# Substitutions in an antibody Fv directed against acyl carrier protein

Target, acyl carrier protein: MKENILDDLIAFLYRETRGYEVVISEDTEIESDLGVTGDDGEELICKFAKIYNVDITNFYFTKYFYPESMTSYHSNDVKVLKVRDLLNAVKAGKLNDDIIGK

Starting antibody Fv: VH: EVQLVESGGGLVQPGGSLRLSCAASGFTFSEYIMNWVRQAPGKGLEWVGEINKKSMGYTTHYAESVKGRFTISRDDSKNSLYLQMNSLKTEDTAVYYCARESFEETDSGSFTYYFDPWGQGTTVTVSS VL: DIVMTQTPLSLSVTPGQPASISCKSSQSVEDNTGIYYLNWVLQKPGQSPQRLIYEASTRDSGVPDRFSGSGSGTDFTLKISRVEAEDVGVYYCMQDYLGFTFGQGTKLEIK

Here is the predicted structure of the unmutated complex.
């Protein structure tokens, strides 16, 4: 077992996004830096939750991922999800608005 | 039936160029990461590179042995995958396969990744 | 790149006898939950490669129980307890921890 959860989470993100040209850190933004949008965001978070046993019952995907099919829609309402937020969710056992951005 | 068919192989001199095509059918091509894998005569399989979905920006990644010389592209409207090979070397001689990348959830609560299907391959020979 | 090194590269086995193939990775293919991203793949003559084992030791669906995988860290082994004629082909270890890399392959023949 690896001692550093962050290193493991970074490896998971490389596997899922193939963002090898990005240096992934706690400050990396899932959507904007790794290019994850729409249903790919939902798939990523569902896989994350399964692997790390994170409760996503109160995680609302549309707050954090632009819809894939909307080319002219832009909103400041889409919130930023960072690697740090996923790390904190692993520690807390849940991912929700109270965890994100703390 | 899920199928991948490669074409475009042939004989080329060192330093030359060649473009391979892979025609996909029987599945929603645009929803999958696509890969090229090659096998030199009497040698093992070597992963060449991948191209991601449109929703992931069509990003590409390559084995170090081909980086800078090979370019992977796709045209989702034609269900087609391409491999542009430039500055070819004799060690690029191989059968080239395209492969669809798939995944499944495991009983351990993780995910495993594999290639299915594979094409039948197209032969590239780089020889003076 | 994670380099996968197989030994031996060739085996010639009498039917009914065991076979063993070793695979070493250049770095760990284990995640923090103890899962190994190590696969064994068989390419039979004239066929597409087919997966036999994933997570180092779990047989894929339809794979006979004479195939078993083991190992930890960077050292992995595929064993065939009793080799049969249909087992001929080239065996590859392959990691899917970061990208994909194959071992050199081990050609299994019946003598």
């Amino acid at each position: 077992m690896k001692e550093n959860i962050l290193d493991d989470l970074i490896a998971f993100l490389y596997r899922e996004t193939r963002g090898y040209e990005v240096v992934i850190s706690e400050d990396t933004e899932i959507e904007s830096d790794l290019g994850v949008t729409g249903d790919d965001g939902e798939e990523l978070i569902c896989k994350f939750a399964k692997i790390y046993n994170v409760d996503i019952t109160n995680f609302y995907f549309t707050k954090y991922f632009y819809p894939e099919s909307m080319t002219s829609y832009h909103s400041n309402d889409v919130k930023v999800l960072k690697v740090r937020d996923l790390l904190n969710a692993v520690k807390a056992g849940k991912l929700n608005d109270d965890i994100i951005g703390k | 039936e899920v199928q991948l068919v490669e074409s475009g192989g042939g004989l080329v001199q060192p330093g030359g160029s060649l473009r391979l095509s892979c025609a996909a059918s029987g599945f929603t091509f645009s929803e999958y990461i696509m890969n090229w894998v090659r096998q030199a005569p009497g040698k093992g399989l070597e992963w060449v590179g991948e191209i991601n979905k449109k929703s992931m920006g069509y990003t590409t990644h390559y084995a170090e042995s081909v980086k800078g010389r090979f370019t992977i592209s796709r045209d989702d409207s034609k269900n087609s995958l391409y491999l542009q090979m430039n500055s070819l070397k004799t060690e690029d001689t191989a059968v080239y396969y395209c492969a669809r990348e798939s995944f499944e959830e495991t009983d351990s609560g993780s995910f495993t990744y594999y290639f299915d299907p594979w094409g039948q391959g197209t032969t590239v020979t780089v020889s003076s | 790149d994670i380099v996968m090194t197989q030994t031996p590269l060739s085996l010639s086995v009498t039917p009914g006898q065991p076979a063993s193939i070793s695979c070493k990775s250049s770095q760990s293919v284990e995640d923090n939950t103890g899962i190994y991203y190590l696969n064994w793949v068989l390419q039979k003559p004239g066929q597409s490669p087919q997966r036999l084992i994933y997570e180092a030791s779990t047989r894929d669906s339809g794979v006979p129980d004479r195939f078993s995988g083991s190992g930890s860290g960077t050292d992995f082994t595929l064993k065939i307890s009793r080799v049969e004629a249909e087992d001929v082909g080239v065996y590859y270890c392959m990691q899917d921890y970061l990208g994909f890399t194959f071992g050199q392959g081990t050609k299994l023949e019946i003598k």

The site on the target combined helical residues, among them Asp8, Ala11, Phe12, Arg15, Glu16, Asp40, Glu43, Lys47, Lys50 and Ile51, with loop residues such as Arg18 and Tyr20. Antibody residues are marked HC (heavy chain) or LC (light chain) and numbered sequentially along each chain; residues without a chain label belong to the target. All structures and binding outcomes described here were computed, not measured. Each mutant was made from, and compared with, the current lead, initially the starting Fv.

## HC Phe103 to Ser

HC Phe103, in CDR-H3, lay against Glu43 and Lys47. When it was changed to serine, the predicted outcome for binding was essentially no change. The serine only grazed Lys47, suggesting that the ring's packing had contributed little overall. The substitution was not retained.

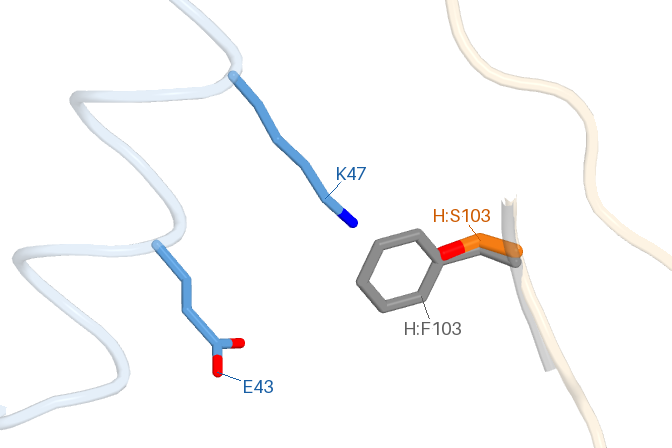
HC Phe103 to Ser, with the old side chain in gray, the new one in orange, and target residues Glu43 and Lys47 in blue. Throughout, dashed lines are the polar contacts of just the one model drawn; the discussion ignores those that don't recur across predictions.

## HC Met56 to Arg

In CDR-H2, HC Met56 rested on Thr17, Val36 and Asp40. With arginine in its place, binding was expected to increase relative to the current lead. Of these packing contacts, the arginine kept only that with Asp40. A positive charge probably suited the neighbourhood of this acidic residue, although no salt bridge from the arginine appeared in this model. The mutant became the current lead.

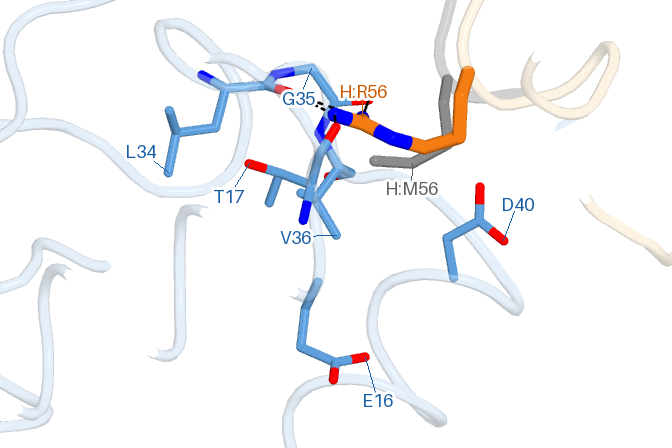
HC Met56 to Arg, shown with target residues Glu16, Thr17, Leu34, Gly35, Val36 and Asp40.

## LC Asp31 to Leu

LC Asp31, in CDR-L1, sat close to the like charge of Asp8. In the prediction, replacing it with leucine rendered the antibody far stickier toward the target. The leucine nestled against Asp8, Ala11 and Phe12, while LC Tyr97 gained a hydrogen bond to Lys2. Relief of charge repulsion and added nonpolar packing may both have contributed. This substitution was carried forward alongside HC Arg56.

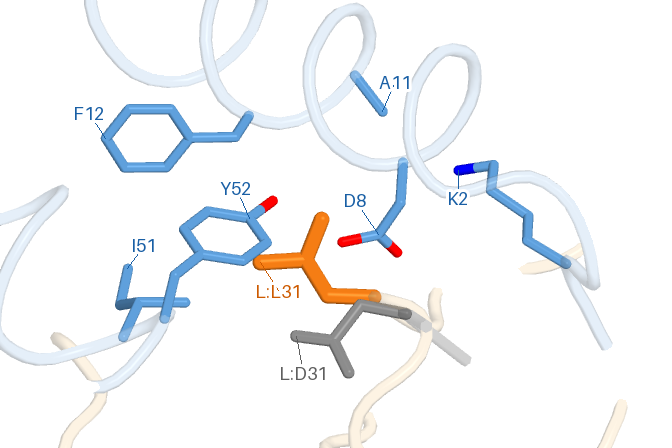
LC Asp31 to Leu, shown with target residues Lys2, Asp8, Ala11, Phe12, Ile51 and Tyr52.

## LC Tyr37 to Leu

LC Tyr37, also in CDR-L1, leaned on Arg15. Substituting leucine pushed predicted binding downward. The shorter side chain scarcely reached Arg15, HC Phe111 lost its backbone hydrogen bond to that residue, and LC Leu31 lost its packing with Ala11 and Phe12. The flat aromatic ring may have held Arg15 in a position that supported neighbouring contacts, and the tyrosine was kept.

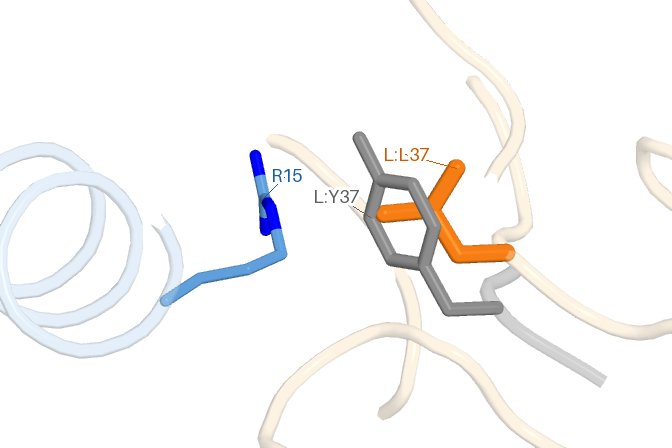
LC Tyr37 to Leu, shown with target residue Arg15.

## HC Phe111 to Tyr

HC Phe111, in CDR-H3, contacted Lys47, Lys50 and Ile51, and its backbone hydrogen-bonded to Arg15. When the tyrosine mutant was examined, the computed result was a loss of binding relative to the current lead. The backbone bond and the Lys47 contact survived, but packing with Lys50 and Ile51 did not. The added hydroxyl was perhaps poorly accommodated on a surface made of isoleucine and lysine hydrocarbon. The mutant was set aside.

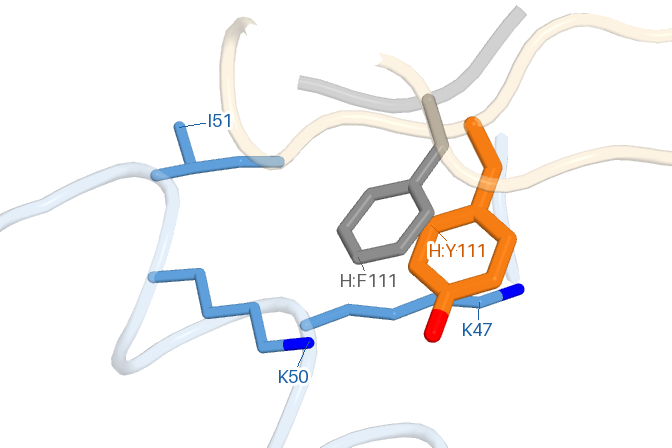
HC Phe111 to Tyr, shown with target residues Lys47, Lys50 and Ile51.

## HC Arg56 to Asn

In the model of the current lead, HC Arg56 lay against Asp40 and also hydrogen-bonded to the backbone of Thr17, Leu34 and Gly35. It was changed to asparagine, and the predicted outcome was a decline in binding. The asparagine exchanged these contacts for a hydrogen bond to Asp40. Since methionine offered length without charge and asparagine offered neither, arginine's advantage plausibly came from combining the two. It stayed in place.

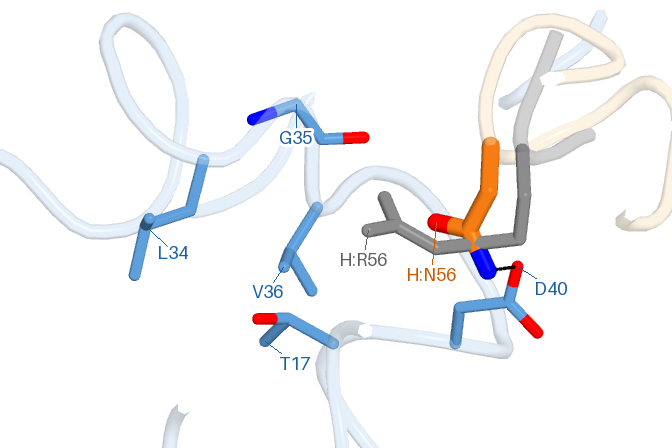
HC Arg56 to Asn, shown with target residues Thr17, Leu34, Gly35, Val36 and Asp40.

## HC Phe111 to Leu

The ring of HC Phe111, spanning Lys47, Lys50 and Ile51, was next replaced by leucine. Binding was expected to decrease relative to the current lead. Like tyrosine, leucine preserved the Lys47 contact and the backbone bond to Arg15 but gave up Lys50 and Ile51; the CDR-H2 contacts with Asp40 also rearranged. Nonpolar character alone seemed insufficient without the shape of the ring, and phenylalanine was retained.

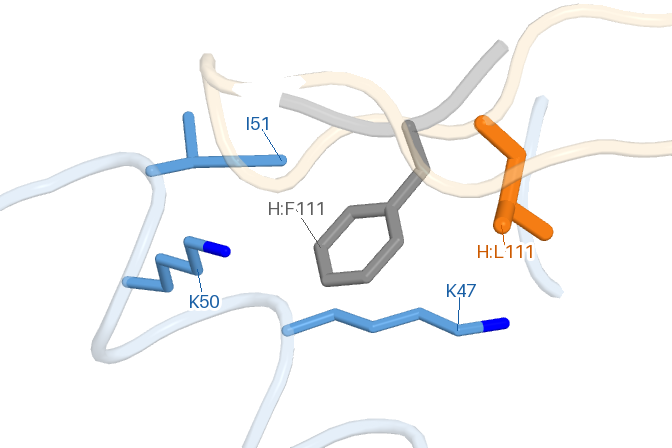
HC Phe111 to Leu, shown with target residues Lys47, Lys50 and Ile51.

## HC Tyr113 to Phe

HC Tyr113, in CDR-H3, pressed against Arg15 and Glu16 and formed hydrogen bonds with Glu16 and Lys47. Phenylalanine here left the modelled antibody far less adherent to the target. The ring still met Arg15, but both hydrogen bonds and the packing with Glu16 disappeared. Because the two side chains differ only by a hydroxyl, that group's link between Glu16 and Lys47 was probably an important part of the interface. The current lead stood.

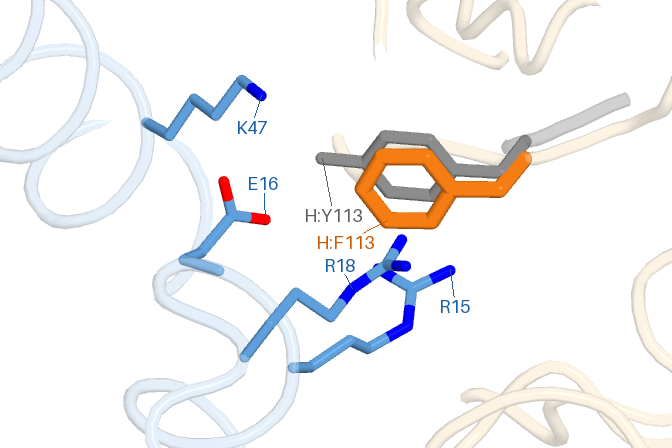
HC Tyr113 to Phe, shown with target residues Arg15, Glu16, Arg18 and Lys47.

## HC Phe103 to Glu

HC Phe103, still resting on Glu43 and Lys47, was exchanged for glutamate. This moved predicted binding upward. The carboxylate formed a salt bridge with Lys47, which apparently outweighed both its proximity to Glu43 and the loss of packing between HC Phe111 and Ile51. Together with the neutral serine result, this suggested that charge mattered more than bulk here. HC Glu103 joined HC Arg56 and LC Leu31 in the current lead.

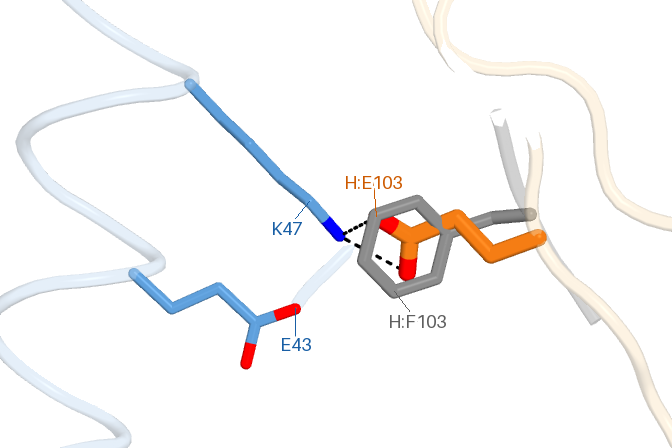
HC Phe103 to Glu, shown with target residues Glu43 and Lys47.

## HC Tyr113 to Thr

In the new lead, HC Tyr113 still contacted Arg15 and hydrogen-bonded to Glu16 and Lys47. Examination of the threonine mutant gave a predicted loss of binding. Threonine made neither hydrogen bond and only brushed Arg15. Although it also carries a hydroxyl, it was presumably too short to deliver that group to the same place. It was not adopted.

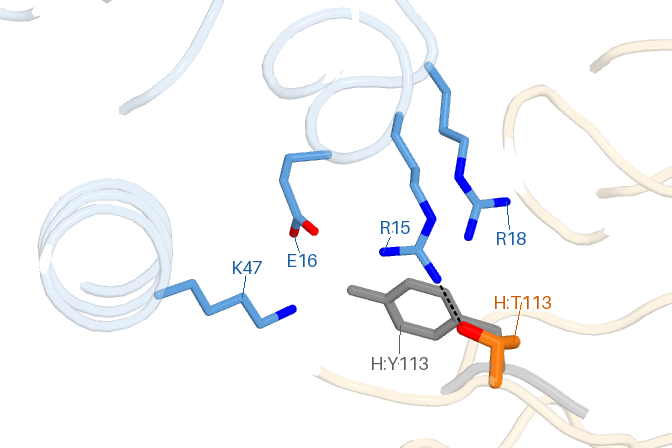
HC Tyr113 to Thr, shown with target residues Arg15, Glu16, Arg18 and Lys47.

## LC Tyr97 to Met

LC Tyr97, in CDR-L3, lay on Ala11 and hydrogen-bonded to Lys2 and, through its backbone, to Arg15. A change to methionine produced no appreciable difference in computed binding. The methionine made only marginal contact with Ala11 and Arg15, and LC Leu98 lost its packing with Arg15. The contacts did not explain this tolerance, and the current lead was left as it was.

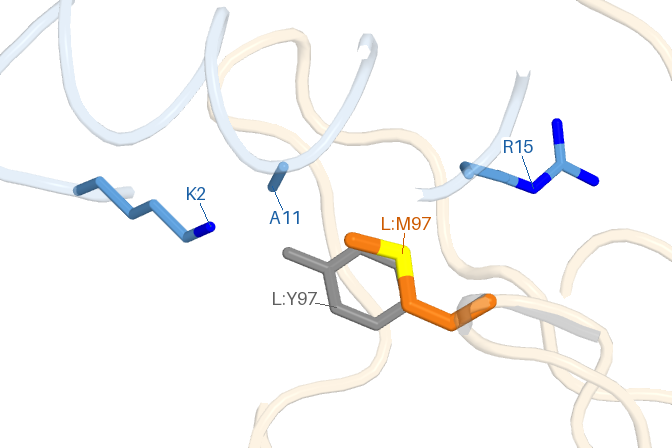
LC Tyr97 to Met, shown with target residues Lys2, Ala11 and Arg15.

## HC Gly109 to Asn

HC Gly109, in CDR-H3, made only glancing contact with Lys50 and Ile51. Once asparagine was introduced, binding was expected to stay about level with the current lead. The new side chain settled against Lys50, HC Phe111 regained Ile51, and HC His61 formed a hydrogen bond to Glu21. These additions may have been too minor to matter, or offset by the loss of glycine's backbone freedom. Glycine was kept.

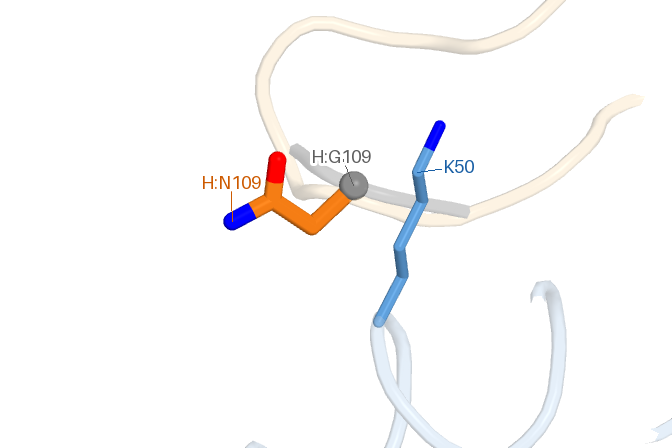
HC Gly109 to Asn, shown with target residue Lys50.

## LC Leu31 to Asp

LC Leu31, by now in contact with Asp8, Ala11, Phe12 and Ile51, was returned to aspartate. The reversion was predicted to loosen the antibody's hold on the target. Aspartate touched only Asp8, again bringing two negative charges together, and both HC Phe111 and HC Tyr113 lost contacts with Arg15. This supported the inference that the patch preferred an uncharged, nonpolar partner, and leucine remained.

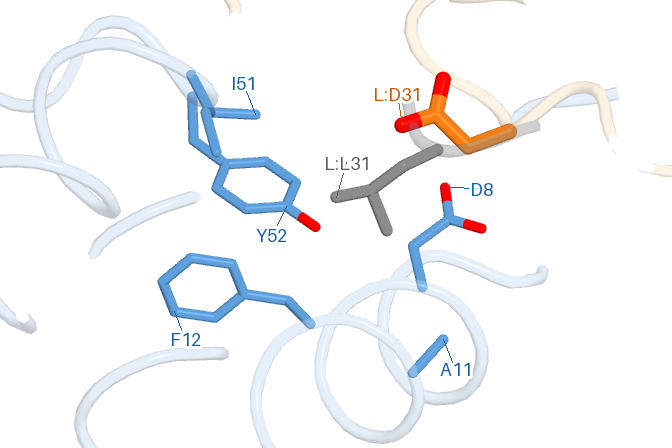
LC Leu31 to Asp, shown with target residues Asp8, Ala11, Phe12, Ile51 and Tyr52.

## HC Tyr113 to Trp

HC Tyr113, with its ring on Arg15 and its hydroxyl bonded to Glu16 and Lys47, was replaced by tryptophan. The substitution drove computed binding down. The larger ring lay against Arg15 and Arg18 but formed neither hydrogen bond. Phenylalanine, threonine and tryptophan thus shared the same omission, which was the likeliest reason that each fell short. Tyrosine was again retained.

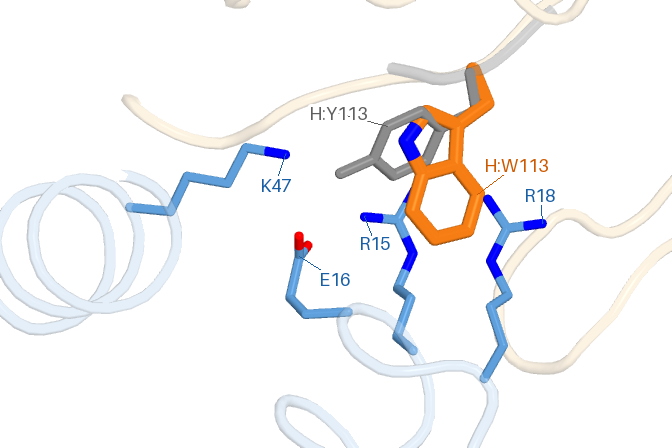
HC Tyr113 to Trp, shown with target residues Arg15, Glu16, Arg18 and Lys47.

## HC Glu103 to His

HC Glu103 formed a salt bridge with Lys47 while lying near Glu43. For the histidine mutant, the predicted result was a loss of binding relative to the current lead. Histidine hardly reached Glu43 and made no salt bridge, consistent with a negative charge having been the useful feature at this position. The substitution was not carried forward.

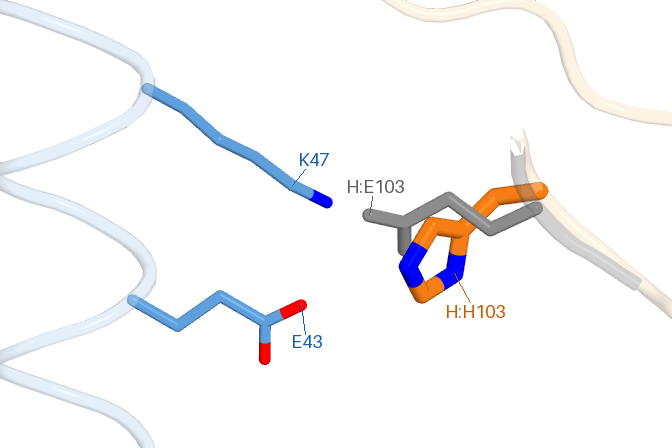
HC Glu103 to His, shown with target residues Glu43 and Lys47.

## The final design and the preferences of the target

The best design overall combined HC Met56 to Arg, HC Phe103 to Glu and LC Asp31 to Leu. It was predicted to bind far better than the starting Fv, and its interface was modelled with confidence.

Final antibody Fv: VH: EVQLVESGGGLVQPGGSLRLSCAASGFTFSEYIMNWVRQAPGKGLEWVGEINKKSRGYTTHYAESVKGRFTISRDDSKNSLYLQMNSLKTEDTAVYYCARESEEETDSGSFTYYFDPWGQGTTVTVSS VL: DIVMTQTPLSLSVTPGQPASISCKSSQSVELNTGIYYLNWVLQKPGQSPQRLIYEASTRDSGVPDRFSGSGSGTDFTLKISRVEAEDVGVYYCMQDYLGFTFGQGTKLEIK

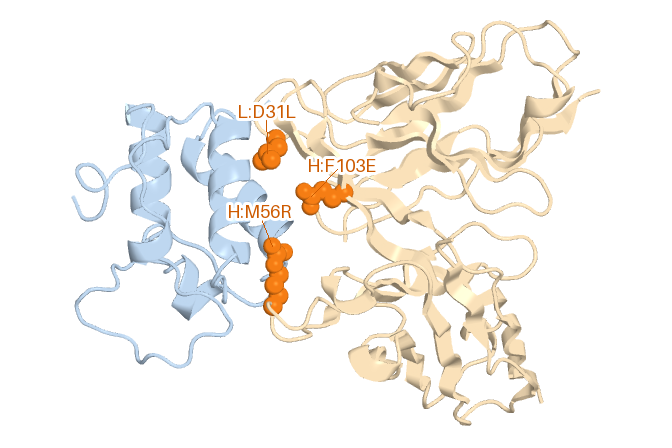
The whole final complex, with the target in pale blue, the antibody in pale orange, and the side chains that differ from the start as orange spheres.

The predictions favored a binder that matched the target's charges locally: a long, basic arginine at HC 56 beside Asp40, and a glutamate at HC 103 opposite Lys47. Further salt bridges, which were not tested by substitution, joined HC Glu50 and HC Glu101 to Arg18, HC Lys53 to Asp40, HC Glu105 to Lys50, and LC Asp96 to Arg15.

The largest predicted effects arose at LC 31, where nonpolar leucine covered Ala11, Phe12 and Ile51, and at HC 113, where tyrosine linked Glu16 and Lys47. Tyrosine at LC 37 and phenylalanine at HC 111 were also preferred, although the latter packed only against Lys47 in the final model, leaving the basis of its advantage uncertain. LC 97 and HC 109 each tolerated the one alternative tried. The predictions argued against an acidic residue at LC 31, a neutral one at HC 56 or HC 103, leucine in place of the rings at LC 37 and HC 111, an added hydroxyl at HC 111, and any side chain at HC 113 unable to hydrogen-bond to Glu16 and Lys47.